The target is a winged helix DNA-binding domain-containing protein.

Target sequence: MPELPELNPVIHGKLRLALLSLLSGVDEAEFTWLRSRTGSTDGNLGAQLMKLEEAGYVTVEKRFVQRKPQTLYRMTEAGRAALTEYVQALKQLLGGAIVS

Starting nanobody, numbered sequentially along the chain: QVQLQESGGGSVQAGGSLTLSCAASGYTSDIFAYGWFRQAPGKENEGVAAILPIIGYTTYADSVKGRFTISRDNAKDTVYLRMNSLKPEDTAIYYCASVDISGPLVLTFEYWGQGTQVTVSS

Predicted starting complex, target first:
Amino acid sequence: MPELPELNPVIHGKLRLALLSLLSGVDEAEFTWLRSRTGSTDGNLGAQLMKLEEAGYVTVEKRFVQRKPQTLYRMTEAGRAALTEYVQALKQLLGGAIVS
Amino acid sequence: QVQLQESGGGSVQAGGSLTLSCAASGYTSDIFAYGWFRQAPGKENEGVAAILPIIGYTTYADSVKGRFTISRDNAKDTVYLRMNSLKPEDTAIYYCASVDISGPLVLTFEYWGQGTQVTVSS
């Protein structure tokens, strides 16, 4: 029998999946924008973003815009590929549950 | 602990429409997926539709594609199944189900409602 796909454990998390999904729709996002969209605390958000950065799925840039510090996050090509693979694994698993 | 309650079932003639609701209560913030399932008399339980709220992905059984739509209202913790162009073969008890993100990595729905009857007459 074919083996069922495994879900990527770095991506399979409530906040981490939400963050990658949000980042997939933009070129870059500020920490504060991600916080507002996810409703997370600063500490938890920072920790989860660090896990994604350590996996190579996001990059972080700190810069000043009009004398205001900004922390910006971007999804990497590796992150986009991993999210795509994760979603395909989900479709296979969910299709197995719903197959008519 | 998640509790699910279906509503909106009833009797309708073929070609008609119904919308089922599934109200989720308890600790719903960890819910990874909702599904609608149905069981006709003398038949096995079958999947109808599912939604993954975090990414907005939906999927349907082939027998209902183009006729049924699953959706979710984040503000109300409510999942809907809009059923159009109903056929007598859609007659069944419809169940709402969910699984939390901390559940098994092989999606197995953990929490189930008590069901709502849909009857489609010709």
């Amino acid at each position: 029998m074919p083996e069922l796909p495994e879900l990527n454990p770095v991506i399979h998390g409530k906040l981490r999946l939400a963050l990658l999904s949000l980042l997939s729709g933009v070129d870059e996002a500020e920490f504060t924008w991600l916080r507002s969209r996810t409703g997370s605390t600063d500490g938890n958000l920072g920790a989860q973003l660090m896990k994604l950065e350590e996996a190579g799925y996001v990059t972080v840039e700190k810069r000043f815009v009009q004398r205001k510090p900004q922390t910006l996050y971007r999804m990497t090509e590796a992150g986009r590929a991993a999210l795509t693979e994760y979603v395909q694994a989900l479709k296979q698993l969910l299709g197995g549950a719903i197959v008519s | 602990q998640v509790q699910l309650q279906e509503s909106g079932g009833g009797s309708v003639q073929a070609g008609g429409s119904l919308t089922l609701s599934c109200a989720a209560s308890g600790y719903t913030s960890d819910i990874f997926a909702y599904g609608w399932f149905r069981q006709a008399p003398g038949k096995e339980n079958e999947g109808v539709a599912a939604i993954l709220p975090i990414i907005g992905y939906t999927t349907y059984a082939d027998s209902v594609k183009g006729r049924f739509t699953i959706s979710r209202d984040n503000a109300k913790d409510t999942v809907y199944l809009r059923m159009n162009s109903l056929k007598p073969e859609d007659t069944a008890i419809y169940y709402c189900a969910s699984v939390d993100i901390s559940g098994p990595l092989v999606l197995t729905f953990e929490y189930w409602g008590q069901g709502t009857q849909v009857t489609v007459s010709s």

Every structure and outcome here comes from a computer prediction, not a laboratory measurement.

## Trial 1: Ser29Tyr

With Ser29Tyr in CDR1, the nanobody is predicted to bind more weakly than its parent, the starting design. The serine only grazes the target's Lys14. A bulky ring may fit poorly there, but the variant cannot be placed reliably on the target, so the cause is uncertain.

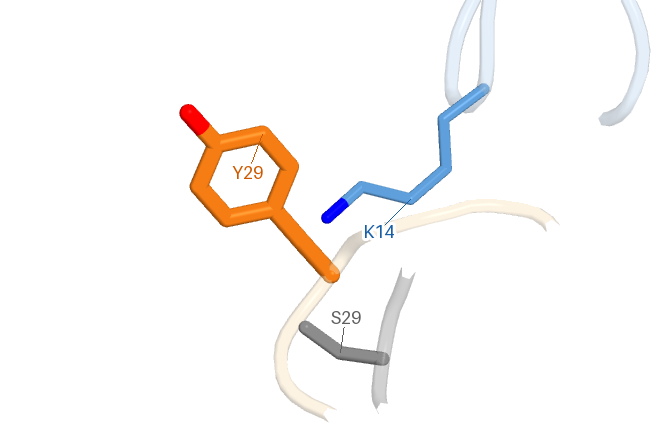
Ser29Tyr beside target Lys14, with the variant laid onto the parent's pose (old side chain gray, new one orange, target residues blue). These views use one predicted model apiece and draw its polar contacts as dashes; only those that persist from model to model count as bonds in the text.

## Trial 2: Tyr57Asn

Tyr57Asn, in CDR2, makes a poorer predicted binder. The tyrosine rests against Lys91 and Leu94 on a target helix. No dependable pose emerges for the variant, but a short, polar asparagine probably covers that leucine and the lysine's hydrocarbon stem less well.

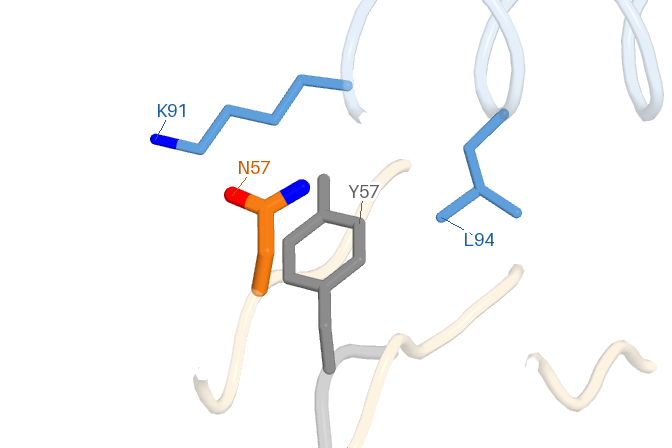
Tyr57Asn with target Lys91 and Leu94.

## Trial 3: Phe32Ile, Leu107Tyr, Phe109Tyr

Together, Phe32Ile, Leu107Tyr and Phe109Tyr come out behind in the prediction. In the parent, Phe32 nestles against the target's His12, Leu17 and Leu90. In CDR3, Leu107 brushes target Leu93, and Phe109 brushes Leu94 and Ala97. Removing a well-packed ring or bringing hydroxyls to this greasy surface could each hurt, but the new contacts are unknown.

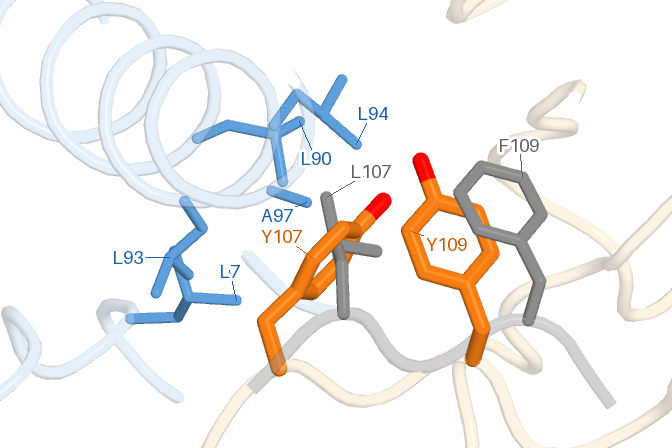
Leu107Tyr and Phe109Tyr with target Leu7, Leu90, Leu93, Leu94 and Ala97.

## Trial 4: Asp30Thr, Tyr57Arg, Leu107Ile

The design carrying Asp30Thr, Tyr57Arg and Leu107Ile is predicted to bind far more weakly. Threonine cannot keep Asp30's salt bridge to target Lys14, arginine brings positive charge to a position beside target Lys91, and isoleucine reshapes a side chain that hardly reached target Leu93. The pose is uncertain, and this trial cannot separate the three effects.

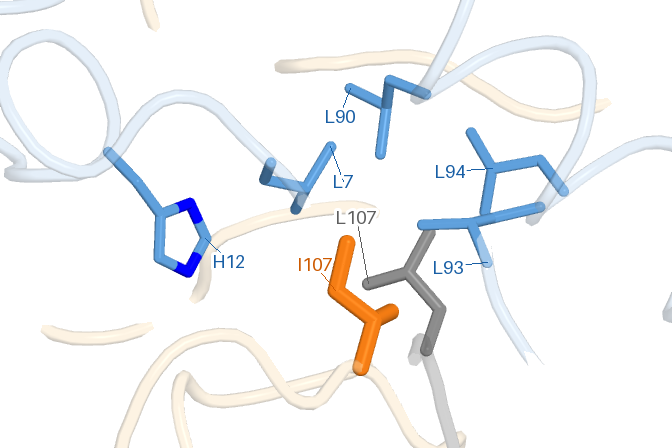
Leu107Ile with target Leu7, His12, Leu90, Leu93 and Leu94.

## Trial 5: Tyr57Arg

Tyr57Arg alone gives a far poorer predicted binder, so it could account for the previous result. Again there is no trustworthy pose. Both arginine and asparagine fall short of tyrosine, which suggests that the patch at target Lys91 and Leu94 prefers a hydrophobic partner. Repulsion from the lysine may explain why arginine costs more.

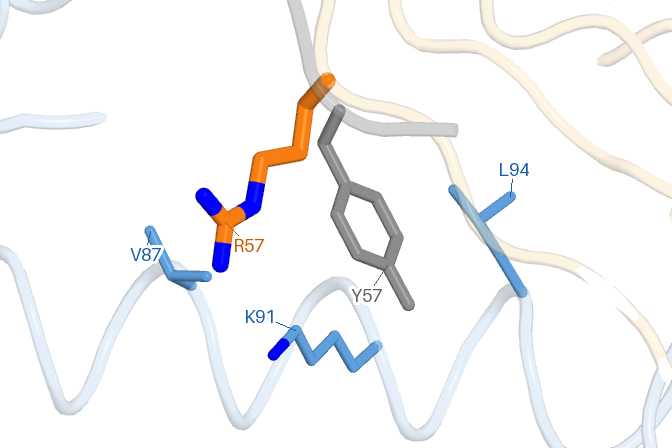
Tyr57Arg with target Val87, Lys91 and Leu94.

## Trial 6: Leu52Asp, Tyr57Leu, Leu107Val

With Leu52Asp, Tyr57Leu and Leu107Val, the nanobody is predicted to bind more tightly, and this design becomes the parent. Leu57 keeps the tyrosine's contacts with target Lys91 and Leu94 and adds Val87 and Leu90. Asp52 still meets target Leu90 but gives up Leu94. The light touch at binder position 107 moves from target Leu93 to Ala97, and the binder's Phe32 picks up target Leu7.

Leucine's broader hydrophobic fit along the helix is a plausible source of the gain, although no edit is isolated.

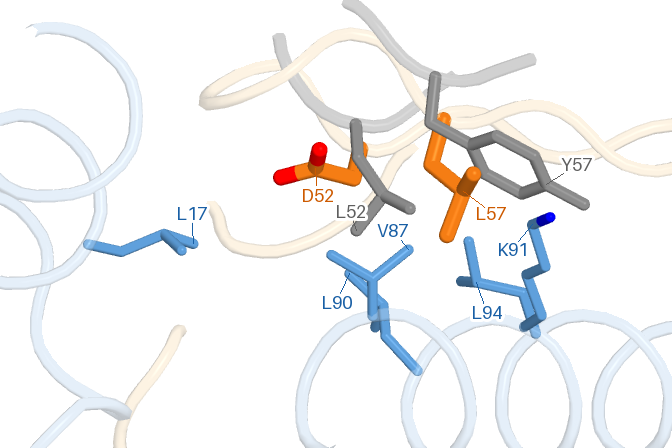
Tyr57Leu and Leu52Asp with target Leu17, Val87, Leu90, Lys91 and Leu94.

## Trial 7: Thr59Tyr, Leu105Gly, Val106Asp

The prediction puts Thr59Tyr, Leu105Gly and Val106Asp behind the new parent. Tyr59 keeps the threonine's contacts with target Gly95 and Ile98 but loses Leu94. Gly105, like the leucine before it, only skims the target. Val106 lay against target Leu4, whereas Asp106 just grazes Leu93. Reduced hydrophobic contact is a likely cost.

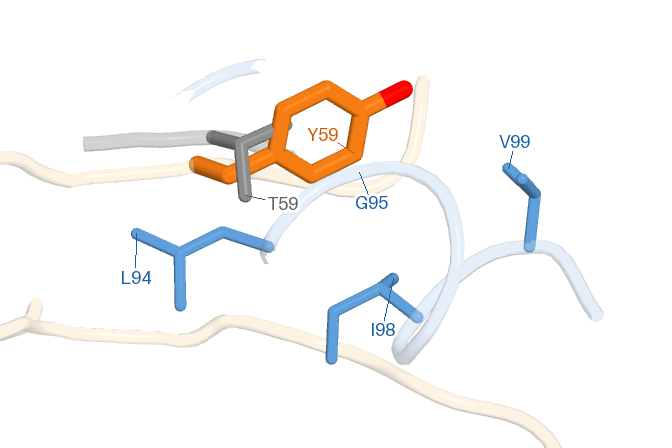
Thr59Tyr with target Leu94, Gly95, Ile98 and Val99.

## Trial 8: Asp52Met, Leu105Gly, Val106Thr

Combining Asp52Met, Leu105Gly and Val106Thr yields a poorer predicted binder. Methionine reaches target Leu94 as well as Leu90, which looks attractive. However, Thr106 lets go of target Leu4, and neither Gly105 nor the binder's Phe32 touches target Leu7 any longer. These losses near the target's N-terminus may outweigh anything methionine adds.

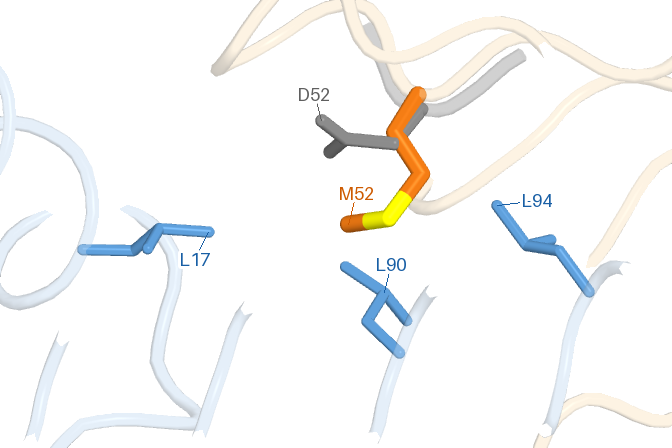
Asp52Met with target Leu17, Leu90 and Leu94.

## Trial 9: Phe32Gln, Ile55Tyr, Leu105Lys

Phe32Gln, Ile55Tyr and Leu105Lys come out far behind in the prediction. The parent's Phe32 sits against target Leu7, His12 and Leu90, its Ile55 against Leu17, and its Leu105 loosely near Leu7 and Leu93. The variant has no reliable placement. All three edits add polarity opposite a largely nonpolar surface, which probably suits it badly.

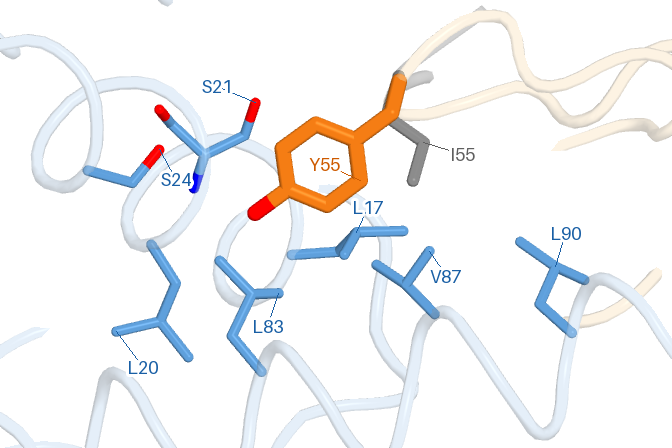
Ile55Tyr, laid onto the parent's pose, with target residues including Leu17, Leu20, Ser21, Val87 and Leu90.

## Trial 10: Asp52Val

Asp52Val on its own makes a better predicted binder and is carried forward into the parent. Valine touches target Leu90, just as aspartate did. Elsewhere, the binder's Phe32 loses target Leu7 and its Leu57 loses target Val87, so broader contact is not the obvious explanation. More likely, valine spares the cost of stripping water from a charged group next to a leucine.

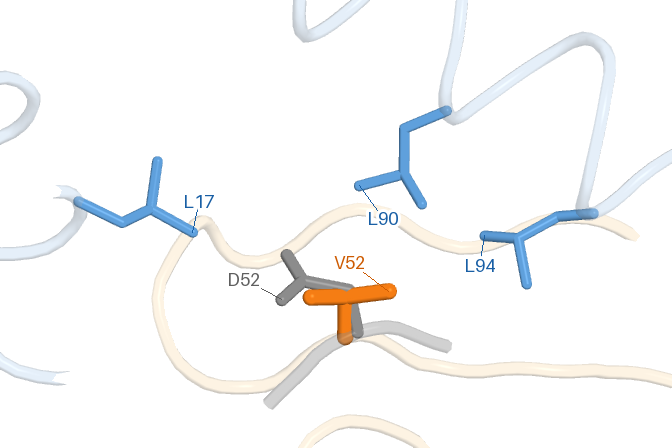
Asp52Val with target Leu17, Leu90 and Leu94.

## Trial 11: Ser29Arg, Ile54Tyr, Val106Pro

After Ser29Arg, Ile54Tyr and Val106Pro, the nanobody is predicted to bind far more weakly. The parent's Ser29 makes a backbone hydrogen bond with target Lys14, while Arg29 instead puts a positive charge near that lysine. Binder position 54 moves from target Leu17 and Ala18 to Lys14 and Leu17, and position 106 trades target Leu7 and His12 for Leu4. Charge repulsion is a reasonable suspect, though the edits are untested apart.

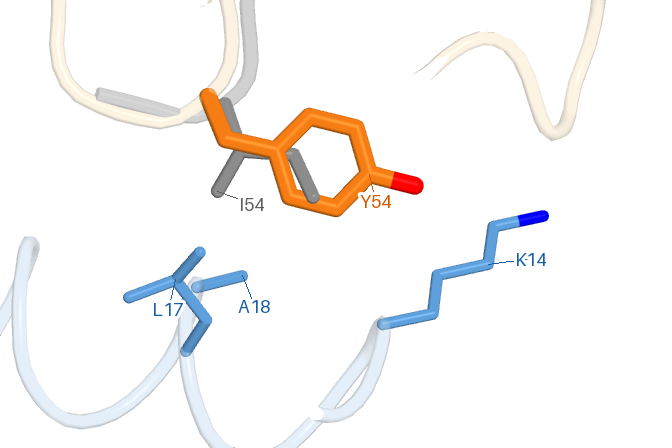
Ile54Tyr with target Lys14, Leu17 and Ala18.

## Trial 12: Ala50Phe, Ile101Gln, Val106Ser

Ala50Phe, Ile101Gln and Val106Ser produce a poorer predicted binder. Ile101 lies against the target's His12 and Gly13, with a backbone hydrogen bond to His12; glutamine abandons these for Lys14. Ser106 has no stable contact in place of valine's with target Leu7 and His12. Phe50 exchanges target Ile98 for Leu94, which the binder's Thr59 no longer touches. A looser hold on the His12 loop may be the problem.

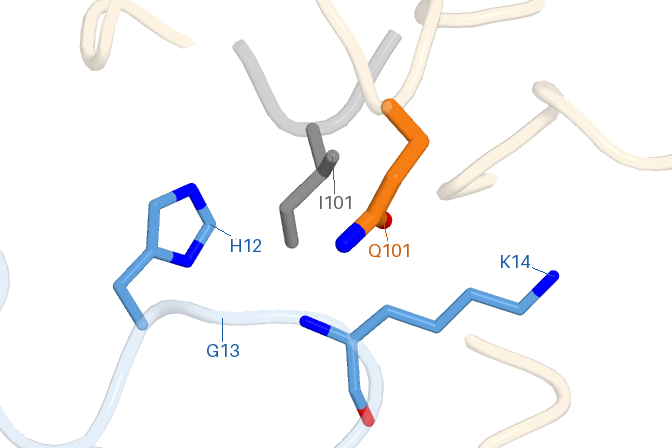
Ile101Gln with target His12, Gly13 and Lys14.

## Trial 13: Ile54Trp, Val106Leu, Phe109Val

The variant with Ile54Trp, Val106Leu and Phe109Val falls far behind in the prediction. Where Ile54 met target Leu17 and Ala18, tryptophan meets Ala18 and Leu22 and forms a backbone hydrogen bond with Ser21. Neither Leu106 nor Val109 holds a lasting contact.

The whole nanobody shifts, gaining some contacts but breaking the backbone hydrogen bond between its framework Gly47 and target Ile98. The large indole may be pushing it out of position.

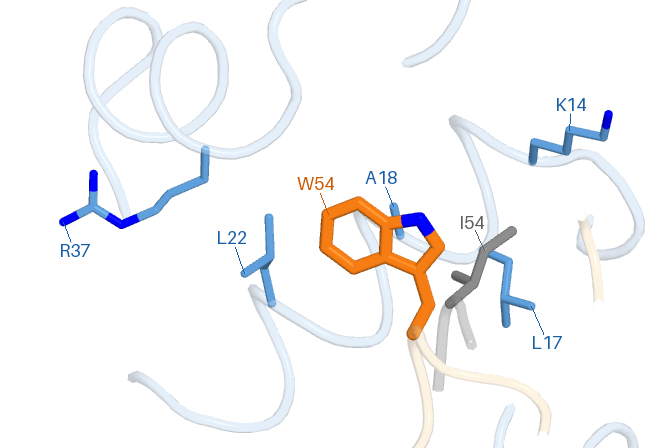
Ile54Trp with target Lys14, Leu17, Ala18, Leu22 and Arg37.

## Trial 14: Asp30Tyr, Ile101Val, Phe109Asn

Asp30Tyr, Ile101Val and Phe109Asn make a much poorer predicted binder. Tyr30 replaces the salt bridge to target Lys14 with a glancing touch. Val101 keeps the backbone hydrogen bond to target His12 but not the packing against His12 and Gly13, and Asn109 loses a faint contact with target Ala97. The pose moves, and the binder's Ala50 leaves target Ile98. Lost charge pairing and lost packing could both contribute.

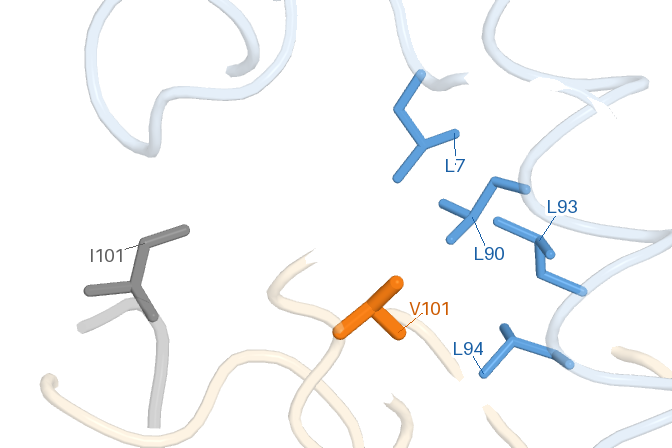
Ile101Val, with the parent laid onto the new pose, and target Leu7, Leu90, Leu93 and Leu94.

## Trial 15: Val106Leu

Val106Leu alone leaves predicted binding about the same, and the parent keeps its valine. The side chain swaps target Leu7 and His12 for Leu4 and Leu93, apparently an even trade. This suggests that the large drop in trial 13 involved Ile54Trp, Phe109Val or both.

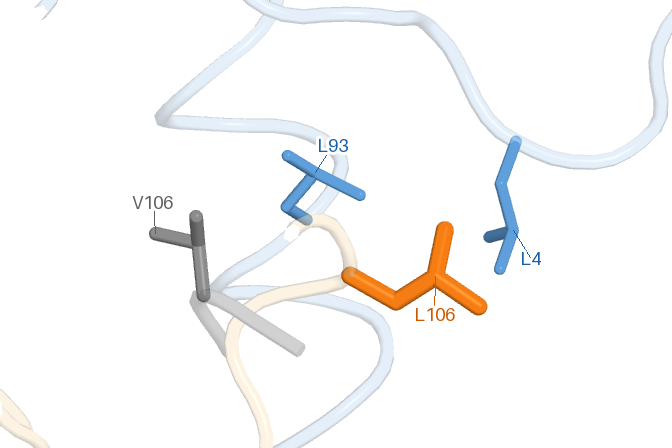
Val106Leu, with the parent laid onto the new pose, and target Leu4 and Leu93.

## Trial 16: Ser29His, Ile55Leu, Ile101Thr

With Ser29His, Ile55Leu and Ile101Thr, the design is predicted to bind more weakly. His29 preserves the backbone hydrogen bond to target Lys14, and Leu55 still rests on target Leu17. Thr101 keeps its backbone bond to target His12 but, like valine, stops packing against His12 and Gly13. That points to isoleucine's longer nonpolar side chain as useful, without proving it.

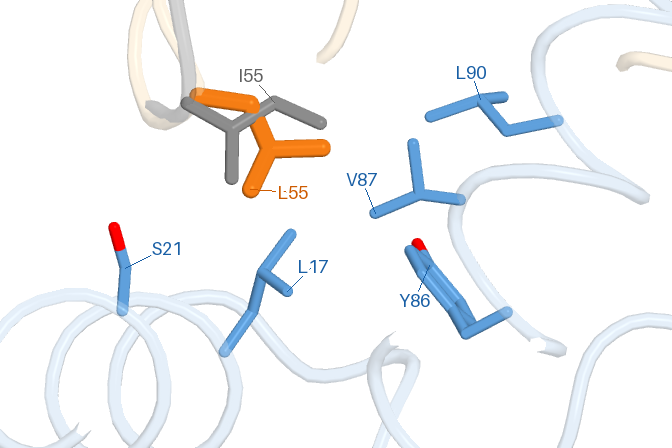
Ile55Leu with target Leu17, Ser21, Tyr86, Val87 and Leu90.

## Trial 17: Asp30Gln, Val52Leu, Thr59Val

Asp30Gln, Val52Leu and Thr59Val together come out far behind in the prediction. Hydrophobic contact actually grows: Leu52 adds target Leu94 to Leu90, Val59 stays on target Leu94, and the binder's Val106 gains target Leu4. Neutral Gln30, however, loses the salt bridge to target Lys14 and finds no regular partner. That is the likeliest cause, though crowding by the larger Leu52 is also possible.

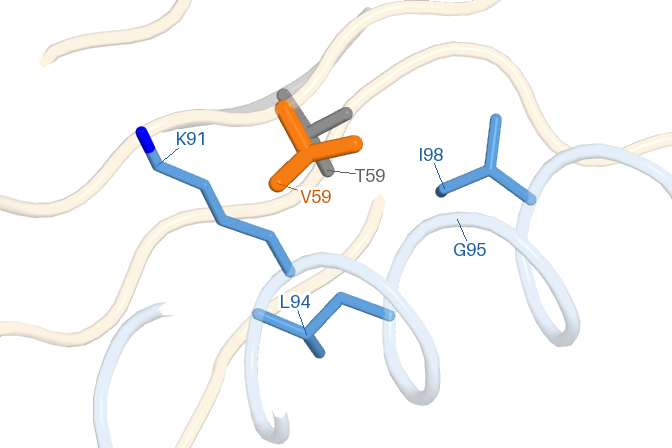
Thr59Val with target Lys91, Leu94, Gly95 and Ile98.

## The best design

The design from trial 10 is the best overall and a far better predicted binder than the start. It carries Leu52Val, Tyr57Leu and Leu107Val, and its interface is modelled with moderate confidence.

Final sequence: QVQLQESGGGSVQAGGSLTLSCAASGYTSDIFAYGWFRQAPGKENEGVAAIVPIIGLTTYADSVKGRFTISRDNAKDTVYLRMNSLKPEDTAIYYCASVDISGPLVVTFEYWGQGTQVTVSS

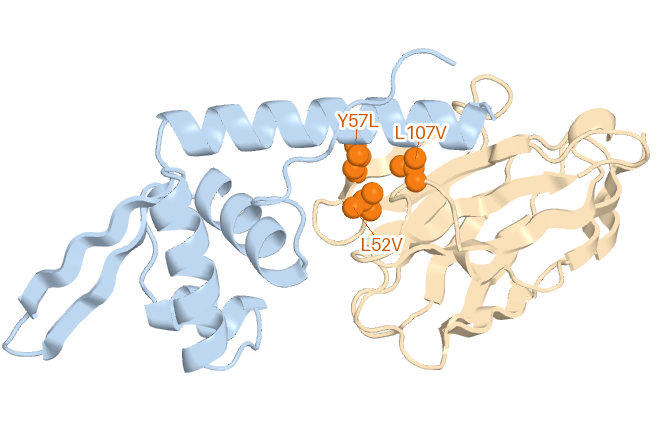
The final complex, with the target pale blue, the binder pale orange and the side chains that differ from the start as orange spheres.

## What this target wants

The predictions favor compact hydrophobic side chains against the target's leucine-rich helix. The binder's Val52 meets target Leu90, its Leu57 covers Leu90, Lys91 and Leu94, and its Val107 lies on Leu93, Leu94 and Ala97. Only valine's advantage over aspartate at 52 is an isolated gain. Farther along, the binder's Thr59 touches target Leu94, while its Ala50 and Gly47 backbone hold Ile98.

Around target His12 to Ala18, the predictions favor keeping the binder's acidic Asp30 opposite Lys14, aromatic Phe32 against His12 and Leu17, Ile54 and Ile55 on Leu17, and Ile101 on His12 and Gly13. This evidence comes from combined edits, so each assignment is tentative. Binder position 106 accepts either valine or leucine.

The clearest things to avoid are asparagine or especially arginine at binder position 57, and tyrosine at 29. Combined edits also argue against positive charge near target Lys14, large rings at binder position 54, and polar side chains at 101 or 106. Every design that gives up Asp30 is predicted to bind far more weakly, even one that gains hydrophobic contact elsewhere.